# Refining a minibinder against a Turicibacter cyclic nucleotide-binding domain-containing protein

Target sequence: MSVLMKELETSSFLRGKYEVKSFRKEEIILNAEDRLDSIIILKSGKLKTYSLSENGAKHLMRIYEAGGLLGDVEVFTDSVVICFVEAMEDGEMYVIKREHFFKWMEHDFNISLYIVRQLAEKLINTGIKMRSAVSYPLKYQVLLYIWKYVSQYKNNCIPKVLIVEELGSNIRSINRILKQLAEEGIIINLSGKIKIEDLNLVLTMMSQYELC

Starting binder sequence: SIEEMIEELRELVNSGSLDDPERVAEIIEKLEEPFEKAKKSDEEVRKMMFELFIEIIRKLIRFYRRMPRRRQ

The predicted pose of the binder on its target:
């Protein structure tokens, strides 16, 4: 359970000042350009955020798990949602109106510090993704995703669909790269997924992509 | 004083870009001491600290919004 969710559930300050809403797999929680005047804390389930390309393909931006925080950009800047939010599975979320959340932050600086840390994490992750997109070829971007996935989830099997969604590239280009990596012995190419037996091979290949 | 610590950190926040992860980490690390002292301080100091949090949050969002979301 996240620190924020634990603080929310035990707070006498927020009693009666938030809602718990349920959602179902594939439900669209937020559409791009929606007004959002609330903080959303994911209680259970998984959400993905994405943009749509010109041809309607989803470009995955982030996956949220329990404790994940949405609306933390919009409520501080009075801006519209810039991405779609879709449920990957059934779940529940806390919904806290902007005015109550601001008062909570002022009341308890642990909440304020938590928000700063969450935004900093988002900035760092976006910065890494941006450098990858601008400075490195698609093959490097695939290798970087593999390394992050295996490191973060401690799982050496990666569904190909997640790679396609994360990188927002066409499936043909991704499959060509995956085939090339398999021929080079970096990955094992399986039906619908890839397997990584030695993460050091991935790191070695990544080191060949030095950019100034 | 705590007021001086808060103002020094505000100057650090305003003196440069927040698109560098190491700089963001430095700012977060330097928040800990004024944070702990401000919790125990009078209303004026607590308001100064809250305003600093809001300033940091808005600056982080500004740099987040300026970053390209997609390659190519």
């Amino acid at each position: 359970m996240s620190v924020l969710m634990k603080e929310l559930e035990t707070s006498s300050f927020l009693r009666g000042k938030y809602e718990v809403k349920s959602f179902r797999k594939e439900e669209i929680i937020l559409n791009a350009e929606d007004r959002l005047d609330s903080i959303i804390i994911l209680k259970s389930g998984k959400l993905k955020t994405y943009s749509l390309s010109e041809n309607g393909a989803k470009h995955l931006m982030r996956i949220y798990e329990a404790g994940g925080l949405l609306g933390d950009v919009e409520v501080f800047t009075d801006s519209v949602v810039i991405c779609f939010v879709e449920a990957m599975e059934d779940g529940e979320m806390y919904v806290i109106k902007r005015e109550h959340f601001f008062k909570w932050m002022e009341h308890d600086f642990n909440i304020s510090l938590y928000i700063v840390r969450q935004l900093a994490e988002k900035l760092i992750n976006t910065g890494i993704k941006m450098r990858s997109a601008v400075s490195y070829p698609l093959k490097y971007q695939v290798l970087l995703y593999i390394w992050k996935y295996v490191s973060q989830y401690k799982n050496n099997c990666i569904p190909k669909v997640l790679i396609v969604e994360e990188l927002g590239s066409n499936i043909r280009s991704i499959n060509r790269i995956l085939k090339q990596l398999a021929e080079e012995g970096i990955i094992i190419n399986l039906s619908g997924k890839i397997k990584i037996e030695d993460l050091n091979l991935v790191l070695t290949m990544m080191s060949q992509y030095e950019l100034c | 004083s705590i007021e001086e610590m808060i103002e020094e950190l505000r100057e650090l926040v305003n003196s440069g870009s927040l698109d560098d992860p190491e700089r963001v980490a430095e700012i977060i690390e330097k928040l800990e001491e004024p944070f702990e002292k401000a919790k125990k301080s009078d209303e004026e100091v607590r308001k100064m600290m809250f305003e600093l949090f809001i300033e940091i949050i808005r600056k982080l969002i500004r740099f987040y919004r300026r970053m390209p979301r997609r390659r190519q």

The site is a largely hydrophobic helical surface running from target Phe102 to Met130, bordered by a loop carrying Val73, Phe76 and Thr77. The 72-residue binder lays its third helix along this surface, with support from its second. All structures and changes in binding described here are computational predictions, and none has been checked by experiment.

Each candidate is made from the best design so far, the incumbent, and is compared with it.

## The second helix and the tail

The first candidate combines F35K and R71G, and comes out behind in the prediction. Binder Phe35 lies against target Phe109, Asn110 and Leu113, whereas lysine misses Phe109. Glycine at binder position 71 gives up a hydrogen bond to the backbone of target Leu167. Either loss could be responsible, and neither mutation is kept.

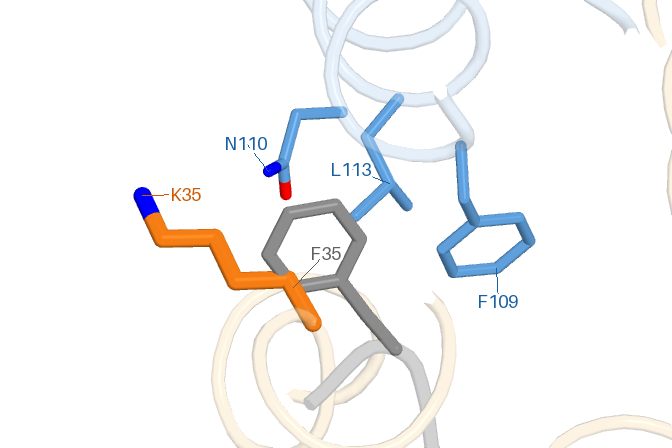
F35K beside target Phe109, Asn110 and Leu113, with the old side chain in gray, the new one in orange and target residues in blue. The close-ups each come from a single predicted structure, whose polar contacts are dashed; the text goes by what most predictions agree on, which may be fewer bonds.

P68I gives a better predicted binder and becomes the incumbent. Binder Pro68 touches target Met130, while the isoleucine has no steady partner, so direct contact does not explain the gain. Proline lacks the backbone NH needed for helical hydrogen bonding, and replacing it may steady the end of the third helix.

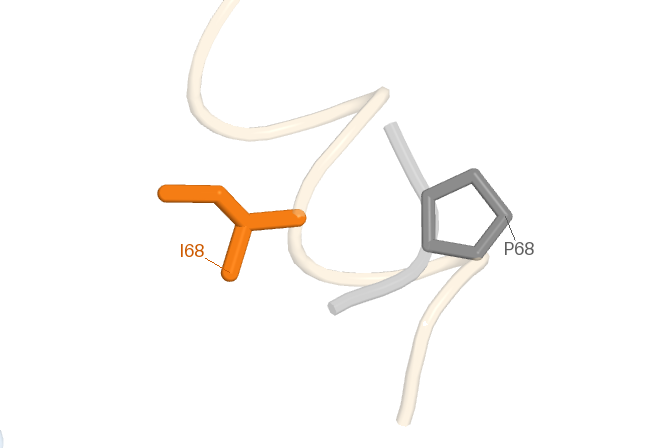
P68I, with the old binder laid onto the new pose and no target residue near enough to draw.

## The Phe109 patch and the supporting helices

Together, R46Y and F50Y come out far behind in the prediction. Binder Tyr46 keeps arginine's contact with target Phe109 and adds a hydrogen bond to the Glu106 backbone. Binder Tyr50, like phenylalanine, meets target Met105, Glu106 and Phe109, but nearby binder Ile54 parts from target Phe76. The added hydroxyl at position 50 may be awkward to bury, although the two mutations' effects cannot be separated.

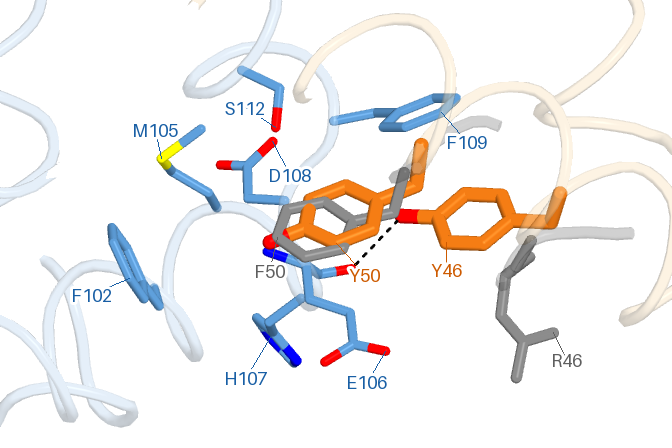
R46Y and F50Y among target residues including Met105, Glu106 and Phe109.

The M5E candidate is a poorer predicted binder. Position 5 lies in the binder's first helix, where neither side chain steadily contacts the target. Yet binder Ile28 loses target Ala120, and binder Phe35 loses target Leu113. Exchanging a hydrophobic residue for a charged one may disturb how the binder's helices fit together.

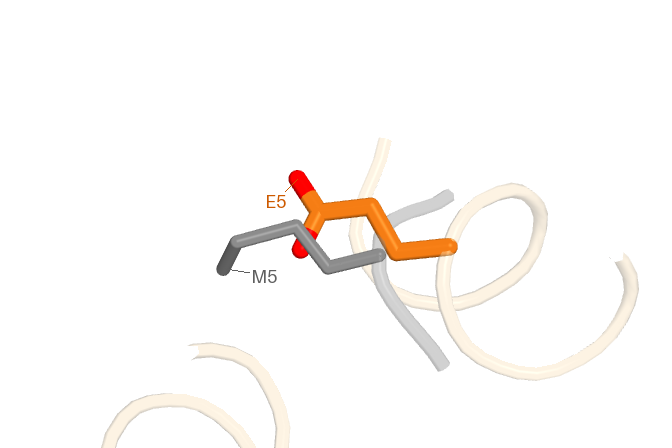
M5E, with no target residue near enough to draw.

Pairing F50I with R71W yields a much poorer predicted binder. Binder Ile50 retains target Phe109 but not Met105 or Glu106, perhaps because it lacks the ring's reach. Binder Trp71 lies against target Lys129, Met130 and Ala133, without arginine's hydrogen bond to Tyr136. The hold on target Phe76 also loosens, and either mutation could contribute.

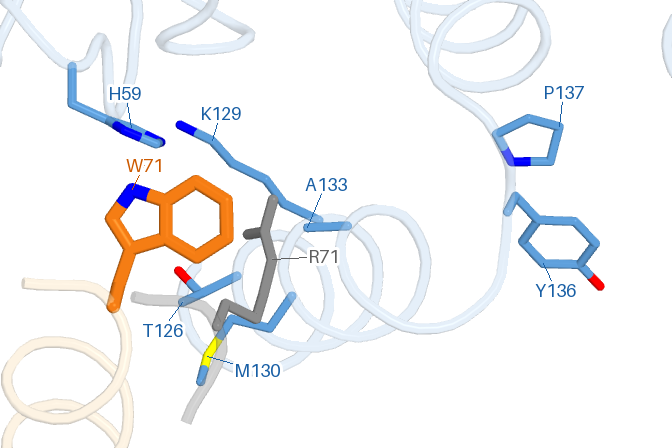
R71W near target Lys129, Met130, Ala133 and Tyr136.

With L31A, the design falls far behind in the prediction. Leu31, in the binder's second helix, only grazes target Leu113 and Val116, and alanine has no steady contact. Binder Val24 and Ile28 also lose target Ile124 and Ala120, respectively. So large a cost suggests that leucine fills space that supports the binding face.

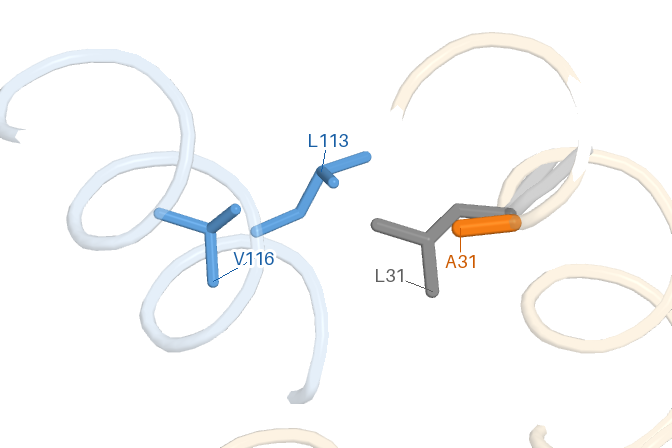
L31A beside target Leu113 and Val116.

## The Val73 loop

I61V and L71's predecessor are the subject of the next candidate, which carries I61V and R71L and comes out ahead in the prediction. The smaller binder Val61 releases target Phe76 but keeps Val73, Thr77 and Leu119. Binder Leu71 stays against target Met130, a suitable hydrophobic partner, and forgoes the hydrogen bond to Tyr136. Binder Arg58, Leu60 and Tyr64 gain target Thr77, Leu123 and Val73, respectively, suggesting that the third helix settles closer, although the second loses some contacts. Neither mutation can be credited alone, and both join P68I in the incumbent.

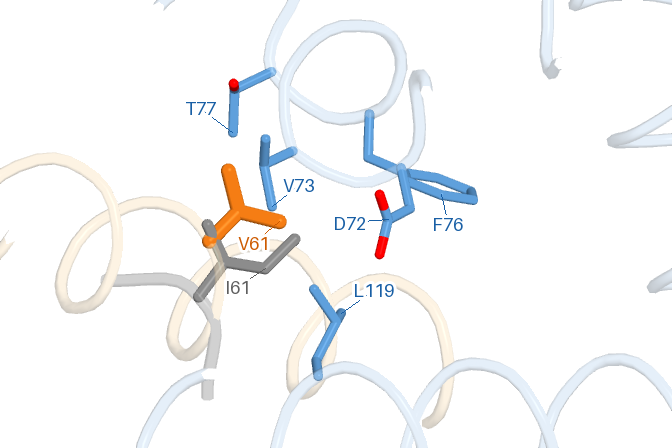
I61V among target Val73, Phe76, Thr77 and Leu119.

Y64R makes a poorer predicted binder. Binder Tyr64 rests against target Val73, Lys122 and Leu123. Arginine keeps the latter two and hydrogen-bonds to target Thr126, but loses Val73, whose backbone also loses its bond to binder Arg65. A broad ring seems to bridge the target's loop and helix better than a flexible, charged chain.

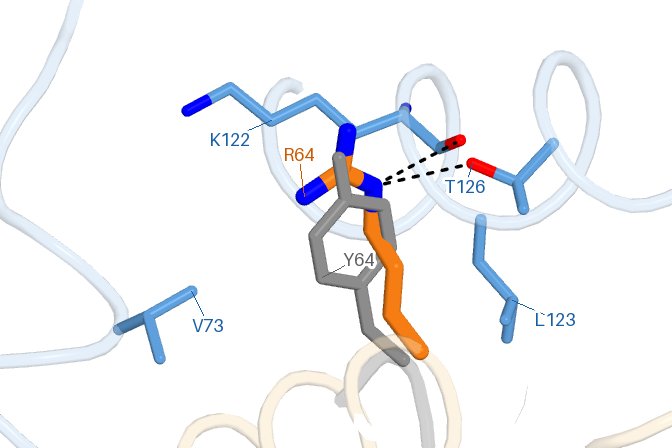
Y64R beside target Val73, Lys122, Leu123 and Thr126.

## Around Glu106, Phe109 and Asn110

R46H comes out about level in the prediction and is not adopted. Like binder Arg46 in this incumbent, histidine touches target Phe109 and hydrogen-bonds to the Glu106 backbone. It appears to be an adequate substitute, even though binder Lys39 and Ile54 lose contacts.

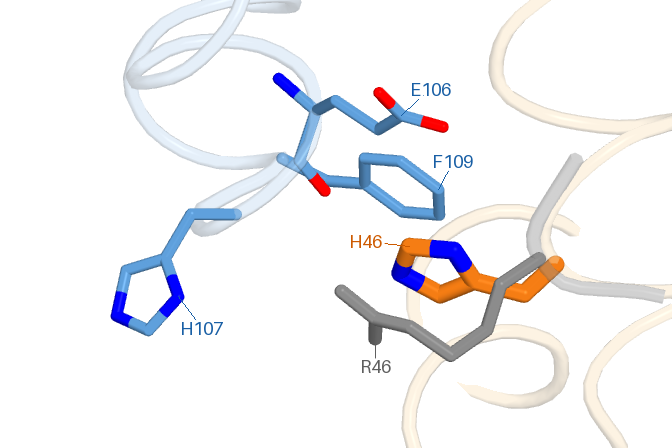
R46H near target Glu106, His107 and Phe109.

The candidate carrying F50L and L71M is a far poorer predicted binder. Binder Leu50 no longer reaches target Met105, binder Phe53 loses target Phe109, and binder Ile54 and Arg58 stop resting against target Phe76. Binder Met71 adds target Met61 and Lys129 to its Met130 contact. The losses cluster near position 50, which points to the missing ring without proving it responsible.

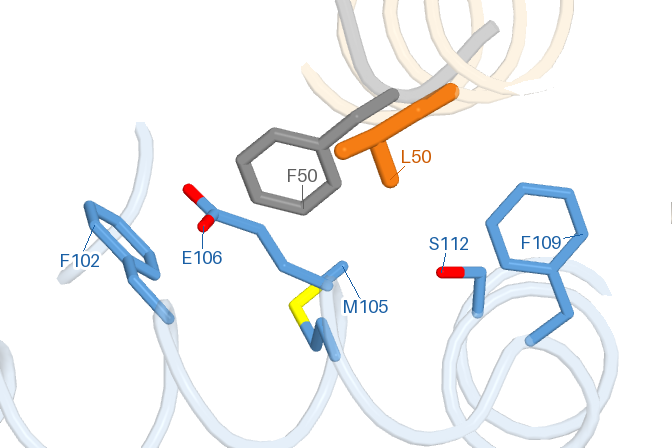
F50L among target Phe102, Met105, Glu106, Phe109 and Ser112.

F35R comes out ahead in the prediction and is carried forward. Binder Arg35 preserves the ring's contacts with target Phe109 and Leu113, and turns simple contact with Asn110 into a hydrogen bond. Its hydrocarbon stem and polar tip plausibly suit this mixed surface. The earlier lysine, tested alongside R71G, neither reaches Phe109 nor forms that bond, so positive charge alone is probably not the explanation.

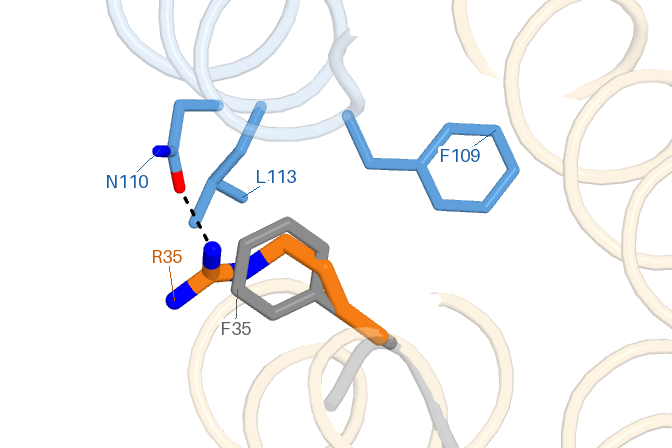
F35R beside target Phe109, Asn110 and Leu113.

## Along the third helix and into the tail

Combining L60V with R69Q gives a much poorer predicted binder. In the incumbent, binder Leu60 nestles against target Leu119 and Leu123, and binder Arg69 forms a salt bridge with target Glu33. The candidate cannot be placed reliably on the target, so its contacts are unknown. Shortening the hydrophobic side chain and removing the charge are both possible causes.

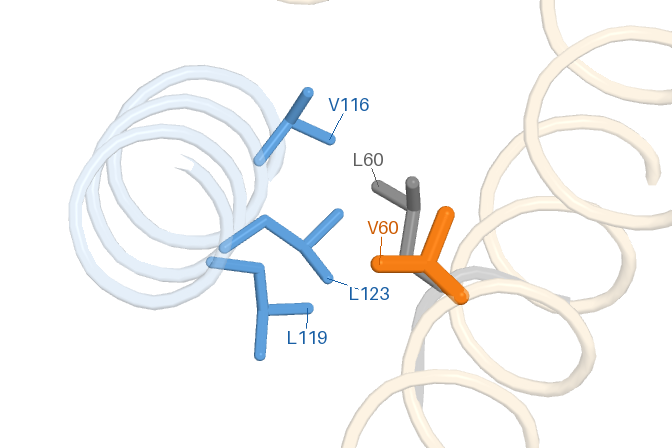
L60V near target Val116, Leu119 and Leu123.

R46I lands far behind in the prediction. Binder Arg46 now only brushes target Phe109, and isoleucine makes fuller contact with it, so the contacts do not explain the result. Since histidine is tolerated, this helical position may be ill suited to a nonpolar, beta-branched side chain.

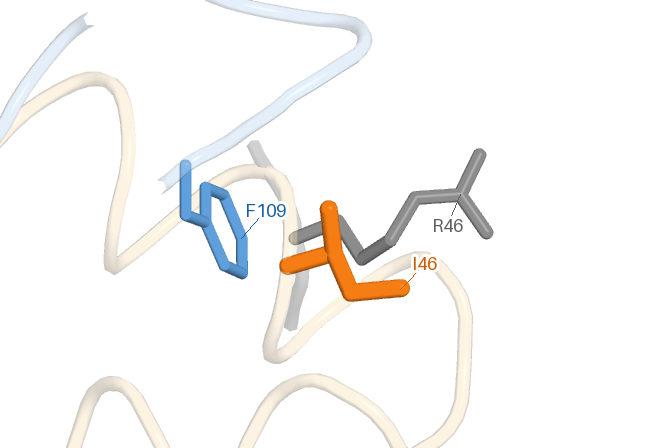
R46I beside target Phe109.

With F50M and F53W, the candidate is a far poorer predicted binder. Binder Phe50 and Phe53 flank target Phe109, with Phe53 also covering target Ser112, Leu113 and Val116. No dependable arrangement emerges for the mutated complex. Methionine removes a flat ring and tryptophan may crowd its neighbours, but their separate effects are unknown.

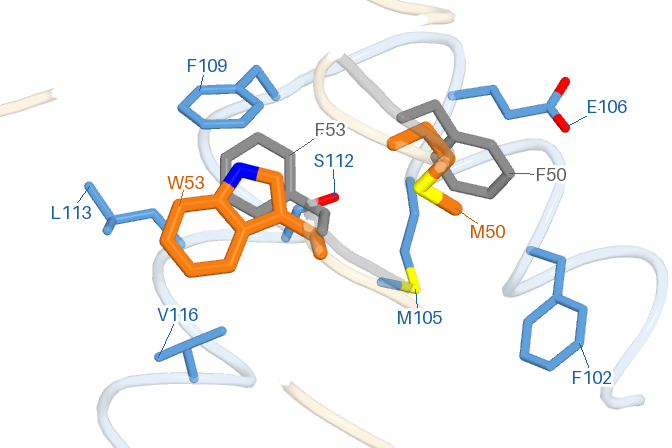
F50M and F53W among target residues including Met105, Phe109, Leu113 and Val116.

Q72I puts the design far behind in the prediction. The binder's terminal Gln72 touches target Ser51, and isoleucine keeps that contact while adding Met61. These contacts offer no reason for the loss, though a polar residue may better suit a chain end that is likely to meet water.

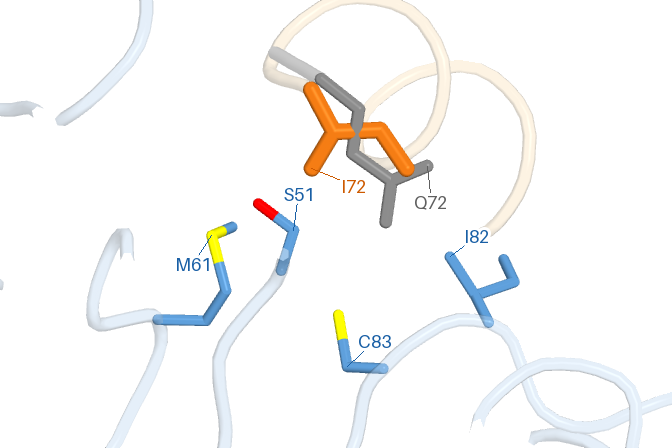
Q72I near target Ser51, Met61, Ile82 and Cys83.

## The interface as a whole

The best design carries F35R, I61V, P68I and R71L, and is a far better predicted binder than the starting design.

Final binder sequence: SIEEMIEELRELVNSGSLDDPERVAEIIEKLEEPREKAKKSDEEVRKMMFELFIEIIRKLVRFYRRMIRRLQ

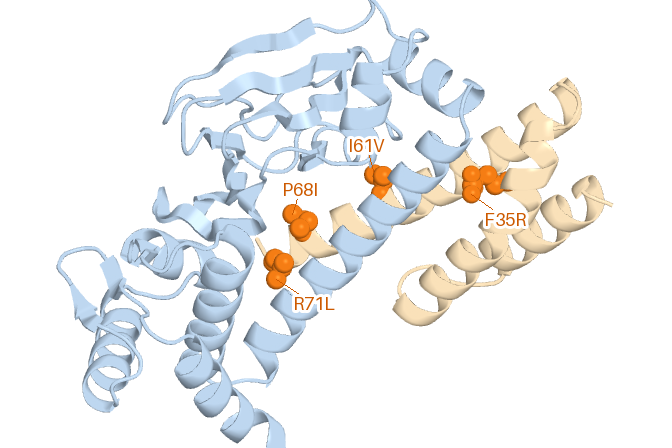
The final complex, with the target in pale blue, the binder in pale orange and side chains that differ from the start as orange spheres.

The predictions favor a hydrophobic stripe along the binder's third helix. Binder Phe50 and Phe53 meet the target's Phe109 patch, binder Ile57, Leu60 and Val61 gather around target Leu119, and binder Tyr64 spans target Val73 and Leu123. They also favor leucine's bulk at binder position 31, arginine at 35 to hydrogen-bond with target Asn110, and isoleucine over proline at 68. In the final model, binder Ile68 and Leu71 give hydrophobic cover to target Met61, while binder Arg58 and Arg65 bond to the target loop's backbone and binder Arg69 pairs with target Glu33.

On the binder, the predictions argue against glutamate at 5, alanine at 31, arginine at 64 and isoleucine at 46 or 72. Every candidate that replaces Phe50 falls far behind in the prediction, although each also carries a second mutation. An added contact is, by itself, no assurance of a better predicted binder.